# Substitutions in a minibinder against acylphosphatase

The target is an acylphosphatase from Gammaproteobacteria.

Target sequence: MSRGADSGGSRASEGRVEGRVQGVSFRAAMQAAARRCGAAGWVRNRPDGSVEFLVQGDAAAVQAMLDWARRGPPGASVDAFNARETDPSPGLTDFEVRF

Starting binder sequence: LSPAWRRLLRKHLRLGKRILREKGFSRKVVKRFAKLLRANFVYQEAQPGATLKLGEDFGKAFILDFILDAKNINFENEDDDDDDD

In silico complex, binder last:
Amino acid sequence: MSRGADSGGSRASEGRVEGRVQGVSFRAAMQAAARRCGAAGWVRNRPDGSVEFLVQGDAAAVQAMLDWARRGPPGASVDAFNARETDPSPGLTDFEVRF
Amino acid sequence: LSPAWRRLLRKHLRLGKRILREKGFSRKVVKRFAKLLRANFVYQEAQPGATLKLGEDFGKAFILDFILDAKNINFENEDDDDDDD
């Protein structure tokens, strides 16, 4: 039943990508990737030009999302990638685009 | 692209271009939208687990995300954050 990526053995990673990552619809593409993987979380643009995200789900889903984020969608150029494990955020049931 | 995915692409190209033009974005921005949308639809169809439903959802999200980017951030100095009126 639980498909969330909420608690219950879930893992979470927060991360940030830099480069040509804004203005290339990175957020929409990441949401699509999350829906294929069954990951929850969120993604947002930062004022400094980076894209920040949190991915949450089982270990395989989180890893797939991190691998995806390193490459980005067509049109993006990821020059730097950083991610670390963090505590799962309660209440995340989908993957959201945030501002 | 398969015929069904090509139809999705055409649908979202028409919709997104119309919205961008109505909001006053330049021809360069509209062309950038179209180029990126096409490349991303090709990519999305090729992914394991792709479905037409996911493609439809992606197309809607892409248009919204692109419009917000065009209004709120610099497209690498392509001319944009003053285009709305």
């Amino acid at each position: 039943m639980s498909r969330g990526a909420d608690s219950g053995g879930s893992r979470a990673s927060e991360g940030r990508v830099e480069g040509r990552v804004q203005g290339v619809s990175f957020r929409a593409a990441m949401q699509a990737a999350a829906r294929r993987c069954g990951a929850a979380g969120w993604v947002r643009n930062r004022p400094d030009g980076s894209v920040e995200f949190l991915v949450q789900g089982d270990a395989a889903a989180v890893q797939a999302m991190l691998d995806w984020a390193r490459r980005g969608p067509p049109g993006a150029s990821v020059d730097a990638f950083n991610a670390r494990e963090t505590d799962p955020s309660p209440g995340l049931t989908d993957f959201e685009v945030r501002f | 692209l398969s015929p069904a995915w090509r139809r999705l692409l055409r649908k979202h190209l028409r919709l997104g271009k119309r919205i961008l033009r109505e909001k006053g974005f330049s021809r360069k921005v509209v062309k950038r939208f179209a180029k990126l949308l096409r490349a991303n639809f090709v990519y999305q169809e090729a992914q394991p687990g792709a479905t037409l439903k996911l493609g439809e959802d992606f197309g809607k999200a892409f248009i919204l995300d692109f419009i917000l980017d065009a209004k709120n951030i610099n497209f690498e100095n392509e001319d944009d954050d003053d285009d709305d009126d």

Binding was never measured; every structure and outcome here is a computed prediction.

## 1. Positions 40 and 76

Placing N to G at position 40 and E to T at position 76 in the starting binder shifts predicted binding very unfavorably. In helix 2, binder N40 rests against target P74 and hydrogen-bonds to its backbone; glycine does neither and generally destabilizes helices. Loop position 76 has no steady contact either way, but nearby binder I73 and F75 lose target Q22 and G23. Either substitution could be responsible. The starting sequence remains the working design.

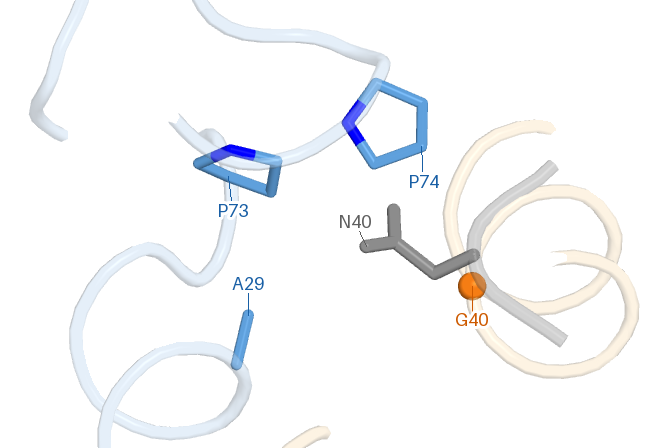
N to G at position 40 beside target A29, P73 and P74, with the old side chain gray, the new orange and target residues blue. Throughout, dashed lines are the polar contacts of just the one model drawn; only those that persist from model to model count as bonds in the text.

## 2. Positions 61 and 73

With A to M at position 61 and I to V at position 73, the complex is predicted to be much tighter than with the working design. In helix 3, binder A61 touches only target A28, whereas the longer methionine also reaches V97. Binder L64 gains contact with target F99, while loop position 73 keeps target Q22. Added hydrophobic packing is a plausible cause, though neither substitution is tested alone. Both are carried forward.

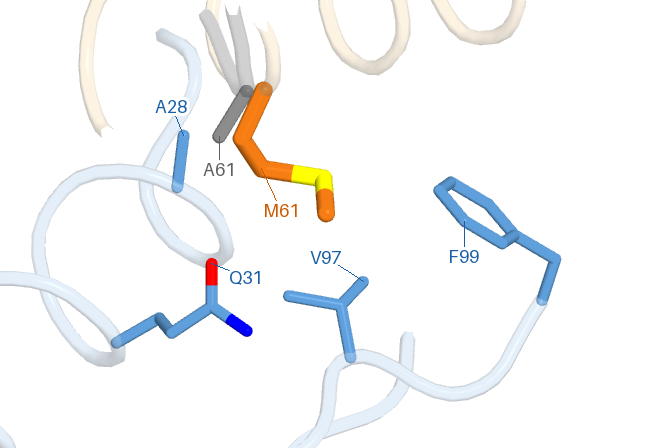
A to M at position 61, with target A28, Q31, V97 and F99.

## 3. Positions 39 and 65

With A to Y at position 39 and D to Q at position 65, the binder is expected to rank far below the working design. Tyrosine lies against target P74, which alanine only grazes, but binder N40 loses its hold there. Glutamine gives up aspartate's salt bridge and backbone hydrogen bond to target R27, and binder D69 loses its hydrogen bond to target G23. Added bulk, lost charge or both may be responsible.

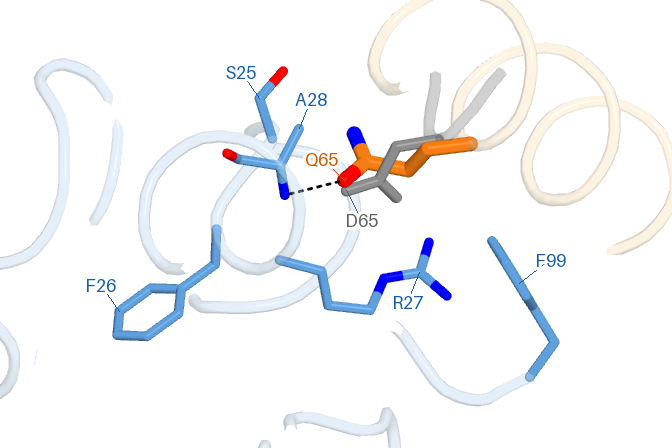
D to Q at position 65, with target S25, R27 and A28.

## 4. Positions 40 and 54

Introducing N to F at position 40 and L to Q at position 54 sharply weakens modelled binding. Phenylalanine trades the hydrogen bond to target P74 for broad packing on V24, S25, A29, P73 and P74. In helix 3, binder L54 lies along target R35 and R36, whereas glutamine only brushes R36. Binder F58 and D65 also lose contacts, so the new packing apparently fails to repay the losses.

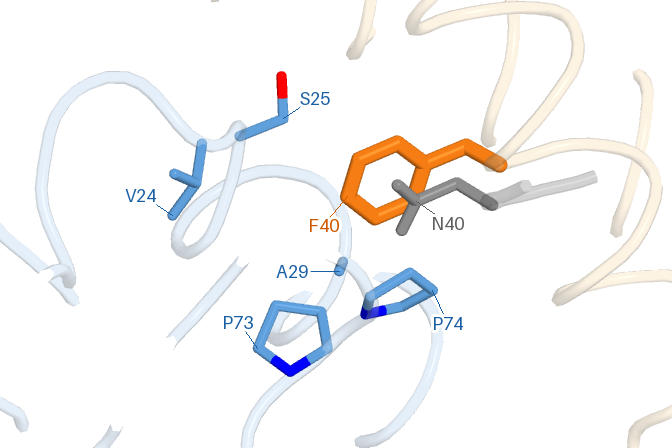
N to F at position 40, with target V24, S25, A29, P73 and P74.

## 5. Positions 57 and 61

The complex bearing D to E at position 57 and M to Y at position 61 is predicted to be much looser. Glutamate forms a salt bridge with target R35, which aspartate scarcely reaches. Tyrosine keeps target A28 but exchanges V97 for Q31. A rigid ring may fit here less well than flexible methionine, although the pairing leaves the cause open.

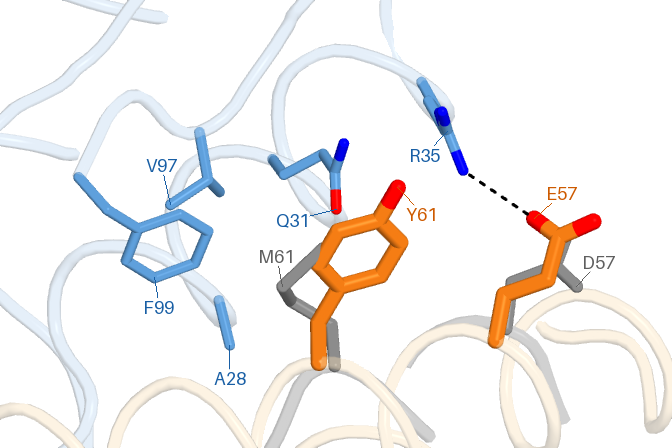
M to Y at position 61 and D to E at position 57, with target A28, Q31, R35 and V97.

## 6. Positions 58 and 69

With F to I at position 58 and D to N at position 69, the binder ranks far below the working design in the predictions. Binder F58 ordinarily covers target A28, A29 and A32, whose small side chains leave room for a ring. Binder D69 pairs with target R27 and hydrogen-bonds to G23 and N45. The variant cannot be placed reliably on the target, so its contacts offer no explanation.

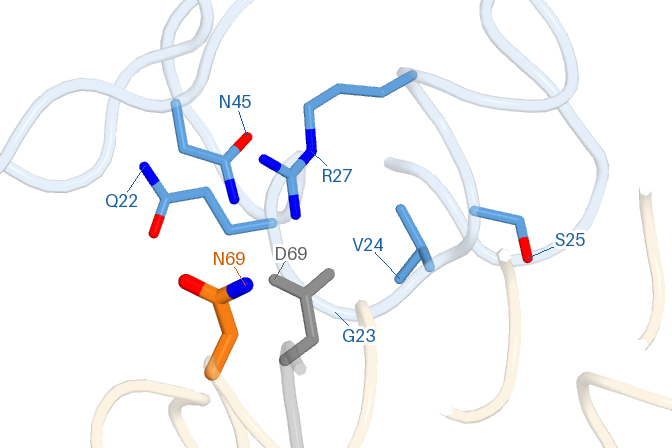
D to N at position 69, with target G23, R27 and N45.

## 7. Positions 50 and 68

Adding A to V at position 50 and L to F at position 68 leaves predicted binding about where it was. Either residue at loop position 50 only skims target R36, and phenylalanine meets target F99 as leucine does. The larger side chains find no new partners, and neither is kept.

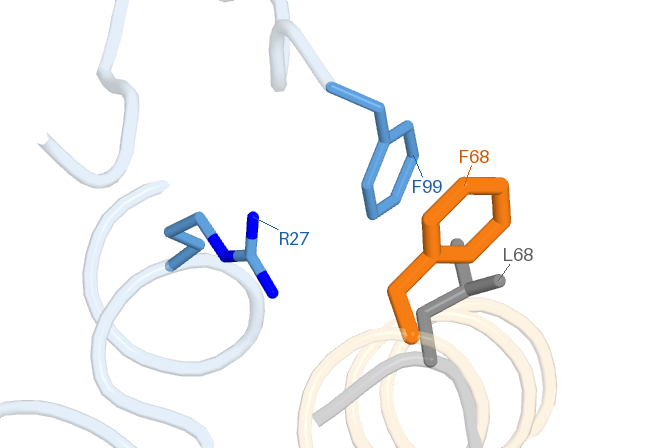
L to F at position 68, with target R27 and F99.

## 8. Position 68

With L to D at position 68, the modelled complex is tighter than with the working design. Aspartate keeps the contact with target F99 and adds a salt bridge to R27, already paired with binder D65 and D69. Binder D65 gains a backbone hydrogen bond to that arginine, while binder N40 loses its bond to target P74. Charge complementarity probably explains the gain, and the substitution joins the working design.

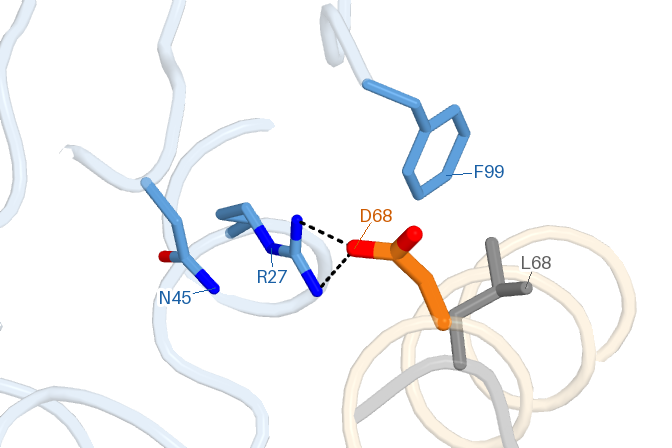
L to D at position 68, with target R27, N45 and F99.

## 9. Position 64

With L to M at position 64, the binder is expected to rank alongside the working design. Both hydrophobic side chains reach from helix 3 to target F99 and seem interchangeable. Leucine stays.

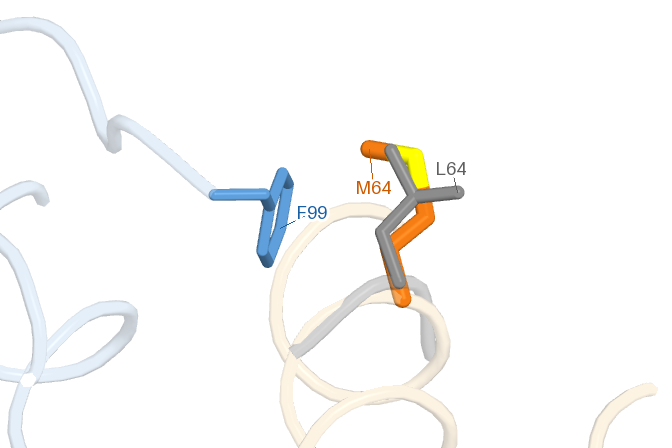
L to M at position 64, with target F99.

## 10. Position 61

Placing M to H at position 61 in the working design shifts computed binding unfavorably. Methionine now spans target A28, Q31, V97 and F99; the more polar histidine keeps only Q31. Binder L54 and L64 also lose target R35 and F99, respectively. This single substitution suggests that the patch prefers a long, flexible, nonpolar side chain.

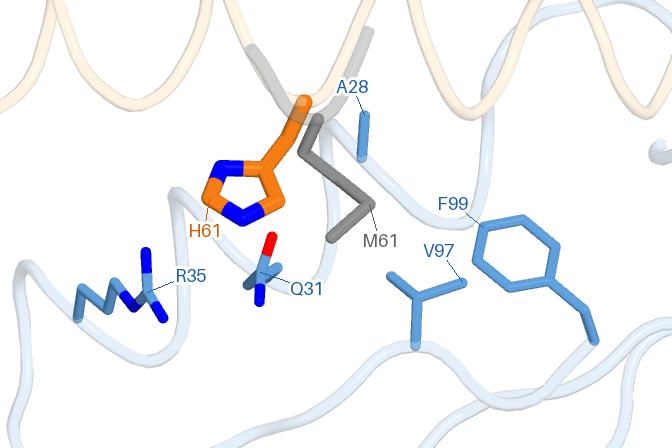
M to H at position 61, with target A28, Q31, V97 and F99.

## 11. Positions 68 and 75

The complex bearing D to S at position 68 and F to I at position 75 is predicted to be about as tight as before. Serine replaces the salt bridge to target R27 with a hydrogen bond and still touches F99, so a polar partner may suffice here. In the binder's loop, isoleucine loses phenylalanine's contact with target G23, and binder L64 leaves target F99. Neither substitution is kept.

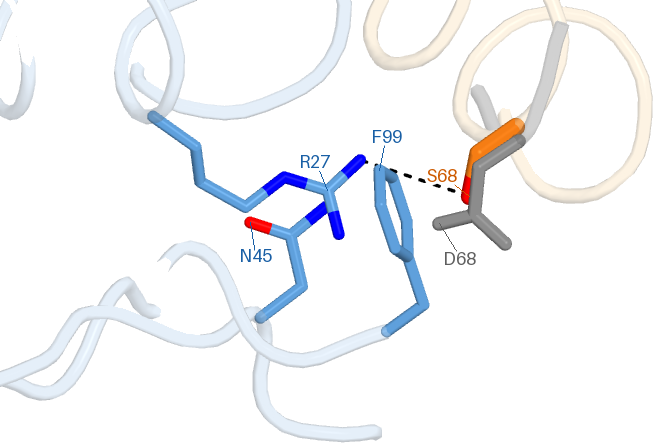
D to S at position 68, with target R27, N45 and F99.

## 12. Positions 36 and 39

With L to M at position 36 and A to K at position 39, the binder is predicted to rank above the working design. By now, binder L36 only grazes target G23, and binder A39 has no steady partner. Methionine settles against target V24 and lysine against P74, presumably through its hydrocarbon stem. Longer reach from helix 2 may explain the joint gain, and both are carried forward.

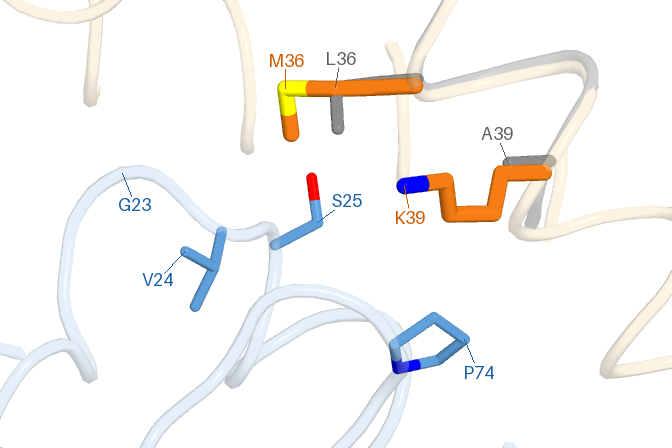
L to M at position 36 and A to K at position 39, with target G23, V24 and P74.

## 13. Positions 36 and 62

Introducing M to D at position 36 and F to P at position 62 weakens predicted binding. Aspartate, a poor match for a nonpolar surface, loses target V24. Proline touches target A28 instead of S25 and may strain helix 3. Binder N40 and V73 gain contacts, but K39, F58 and M61 each lose some packing. The two substitutions' effects cannot be separated.

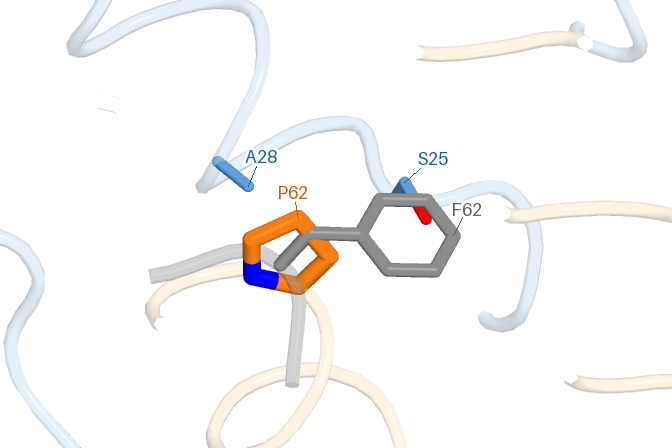
F to P at position 62, with target S25 and A28.

## 14. Positions 54 and 69

With L to F at position 54 and D to E at position 69, the complex is expected to be looser. Phenylalanine keeps leucine's partners, target R35 and R36. Glutamate adds a hydrogen bond to the backbone of target S25 but loses the R27 salt bridge: conserving charge need not conserve geometry. Binder L64 and D65 also lose contacts. Either substitution could carry the cost.

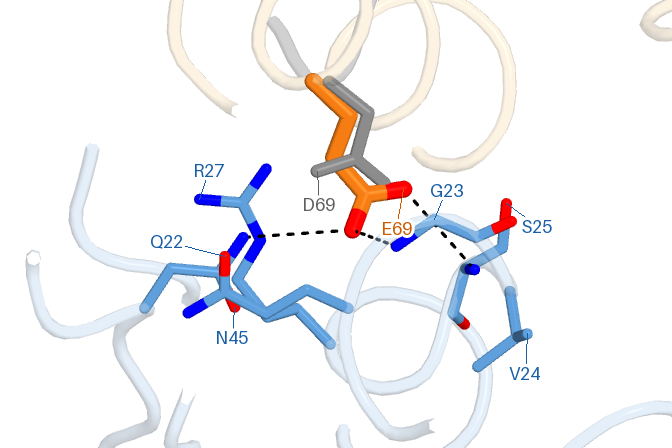
D to E at position 69, with target G23, S25, R27 and N45.

## 15. Position 65

With D to S at position 65, the binder's predicted rank is about level with the working design. Serine keeps a backbone hydrogen bond to target R27 and touches F99, but gives up the salt bridge and the contacts with S25 and A28. The contacts do not explain why this costs so little, though binder D68 and D69 may compensate. Aspartate stays.

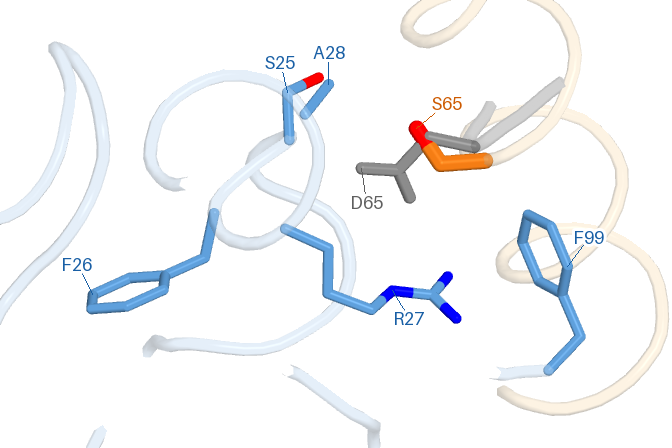
D to S at position 65, with target S25, R27, A28 and F99.

## 16. Positions 40 and 65

Adding N to F at position 40 and D to E at position 65 leaves modelled binding essentially unchanged. Asparagine now only brushes target P73 and P74, while phenylalanine covers both, plus V24 and S25. Glutamate retains the salt bridge to target R27 and adds a hydrogen bond to the F26 backbone. Binder R32 and M61 lose target G23 and Q31, respectively, perhaps offsetting these gains. Neither substitution is kept.

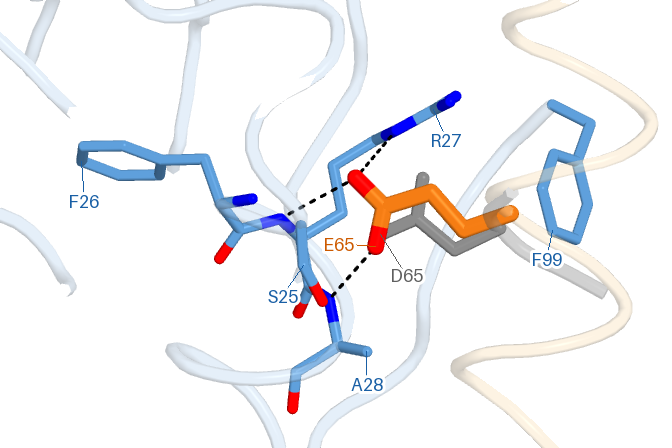
D to E at position 65, with target S25, F26, R27 and A28.

## 17. Position 54

The complex bearing L to F at position 54 is predicted to be looser than with the working design. Both residues lie against target R35 and R36, so the contacts leave the loss unexplained. This substitution may also account for some of the loss in variant 14.

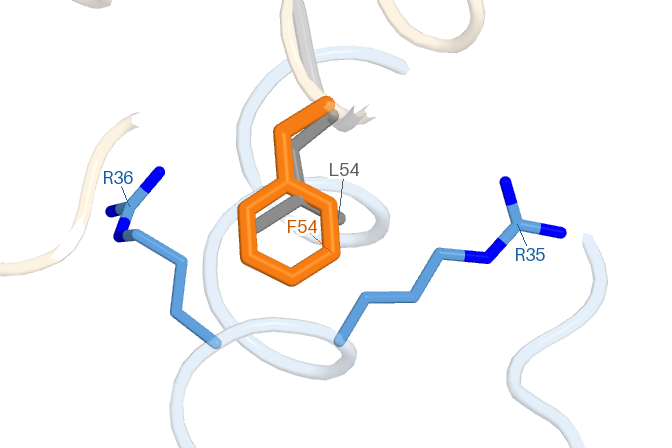
L to F at position 54, with target R35 and R36.

## What the predictions favor

The best design is variant 12, predicted to bind far better than the start, with a confidently modelled interface. It carries M36, K39, M61, D68 and V73.

Final binder sequence: LSPAWRRLLRKHLRLGKRILREKGFSRKVVKRFAKMLRKNFVYQEAQPGATLKLGEDFGKMFILDFIDDAKNVNFENEDDDDDDD

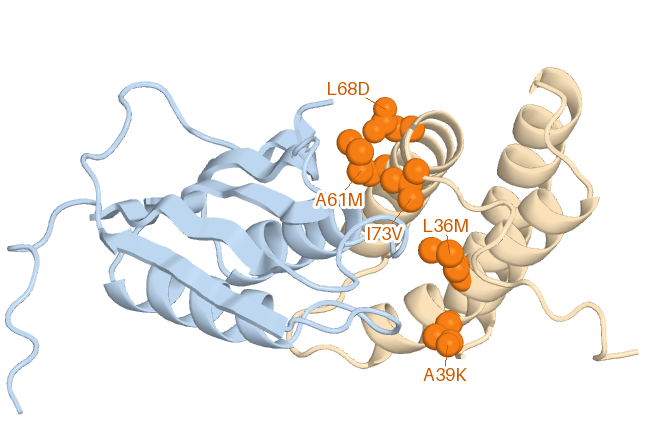
The final complex, with the target pale blue, the binder pale orange and side chains that differ from the start as orange spheres.

Along binder helix 3, the predictions favor nonpolar packing followed by an acidic cluster. Binder L54 lies along target R35 and R36, binder F58 covers the target's alanines, and flexible binder M61 reaches target V97 and F99. Binder D65, D68 and D69 surround target R27. Serine is tolerated at 65 or 68, whereas both variants replacing D69 fare worse, each alongside another substitution. On helix 2, the predictions favor the long side chains of M36 and K39 together, against target V24 and P74.

They disfavor phenylalanine at binder position 54 and histidine at 61, and prefer aspartate to leucine at 68. Paired substitutions also caution, less certainly, against aspartate at 36, glycine at 40, glutamine at 54, isoleucine at 58, tyrosine at 61, proline at 62, and tyrosine at 39 with glutamine at 65.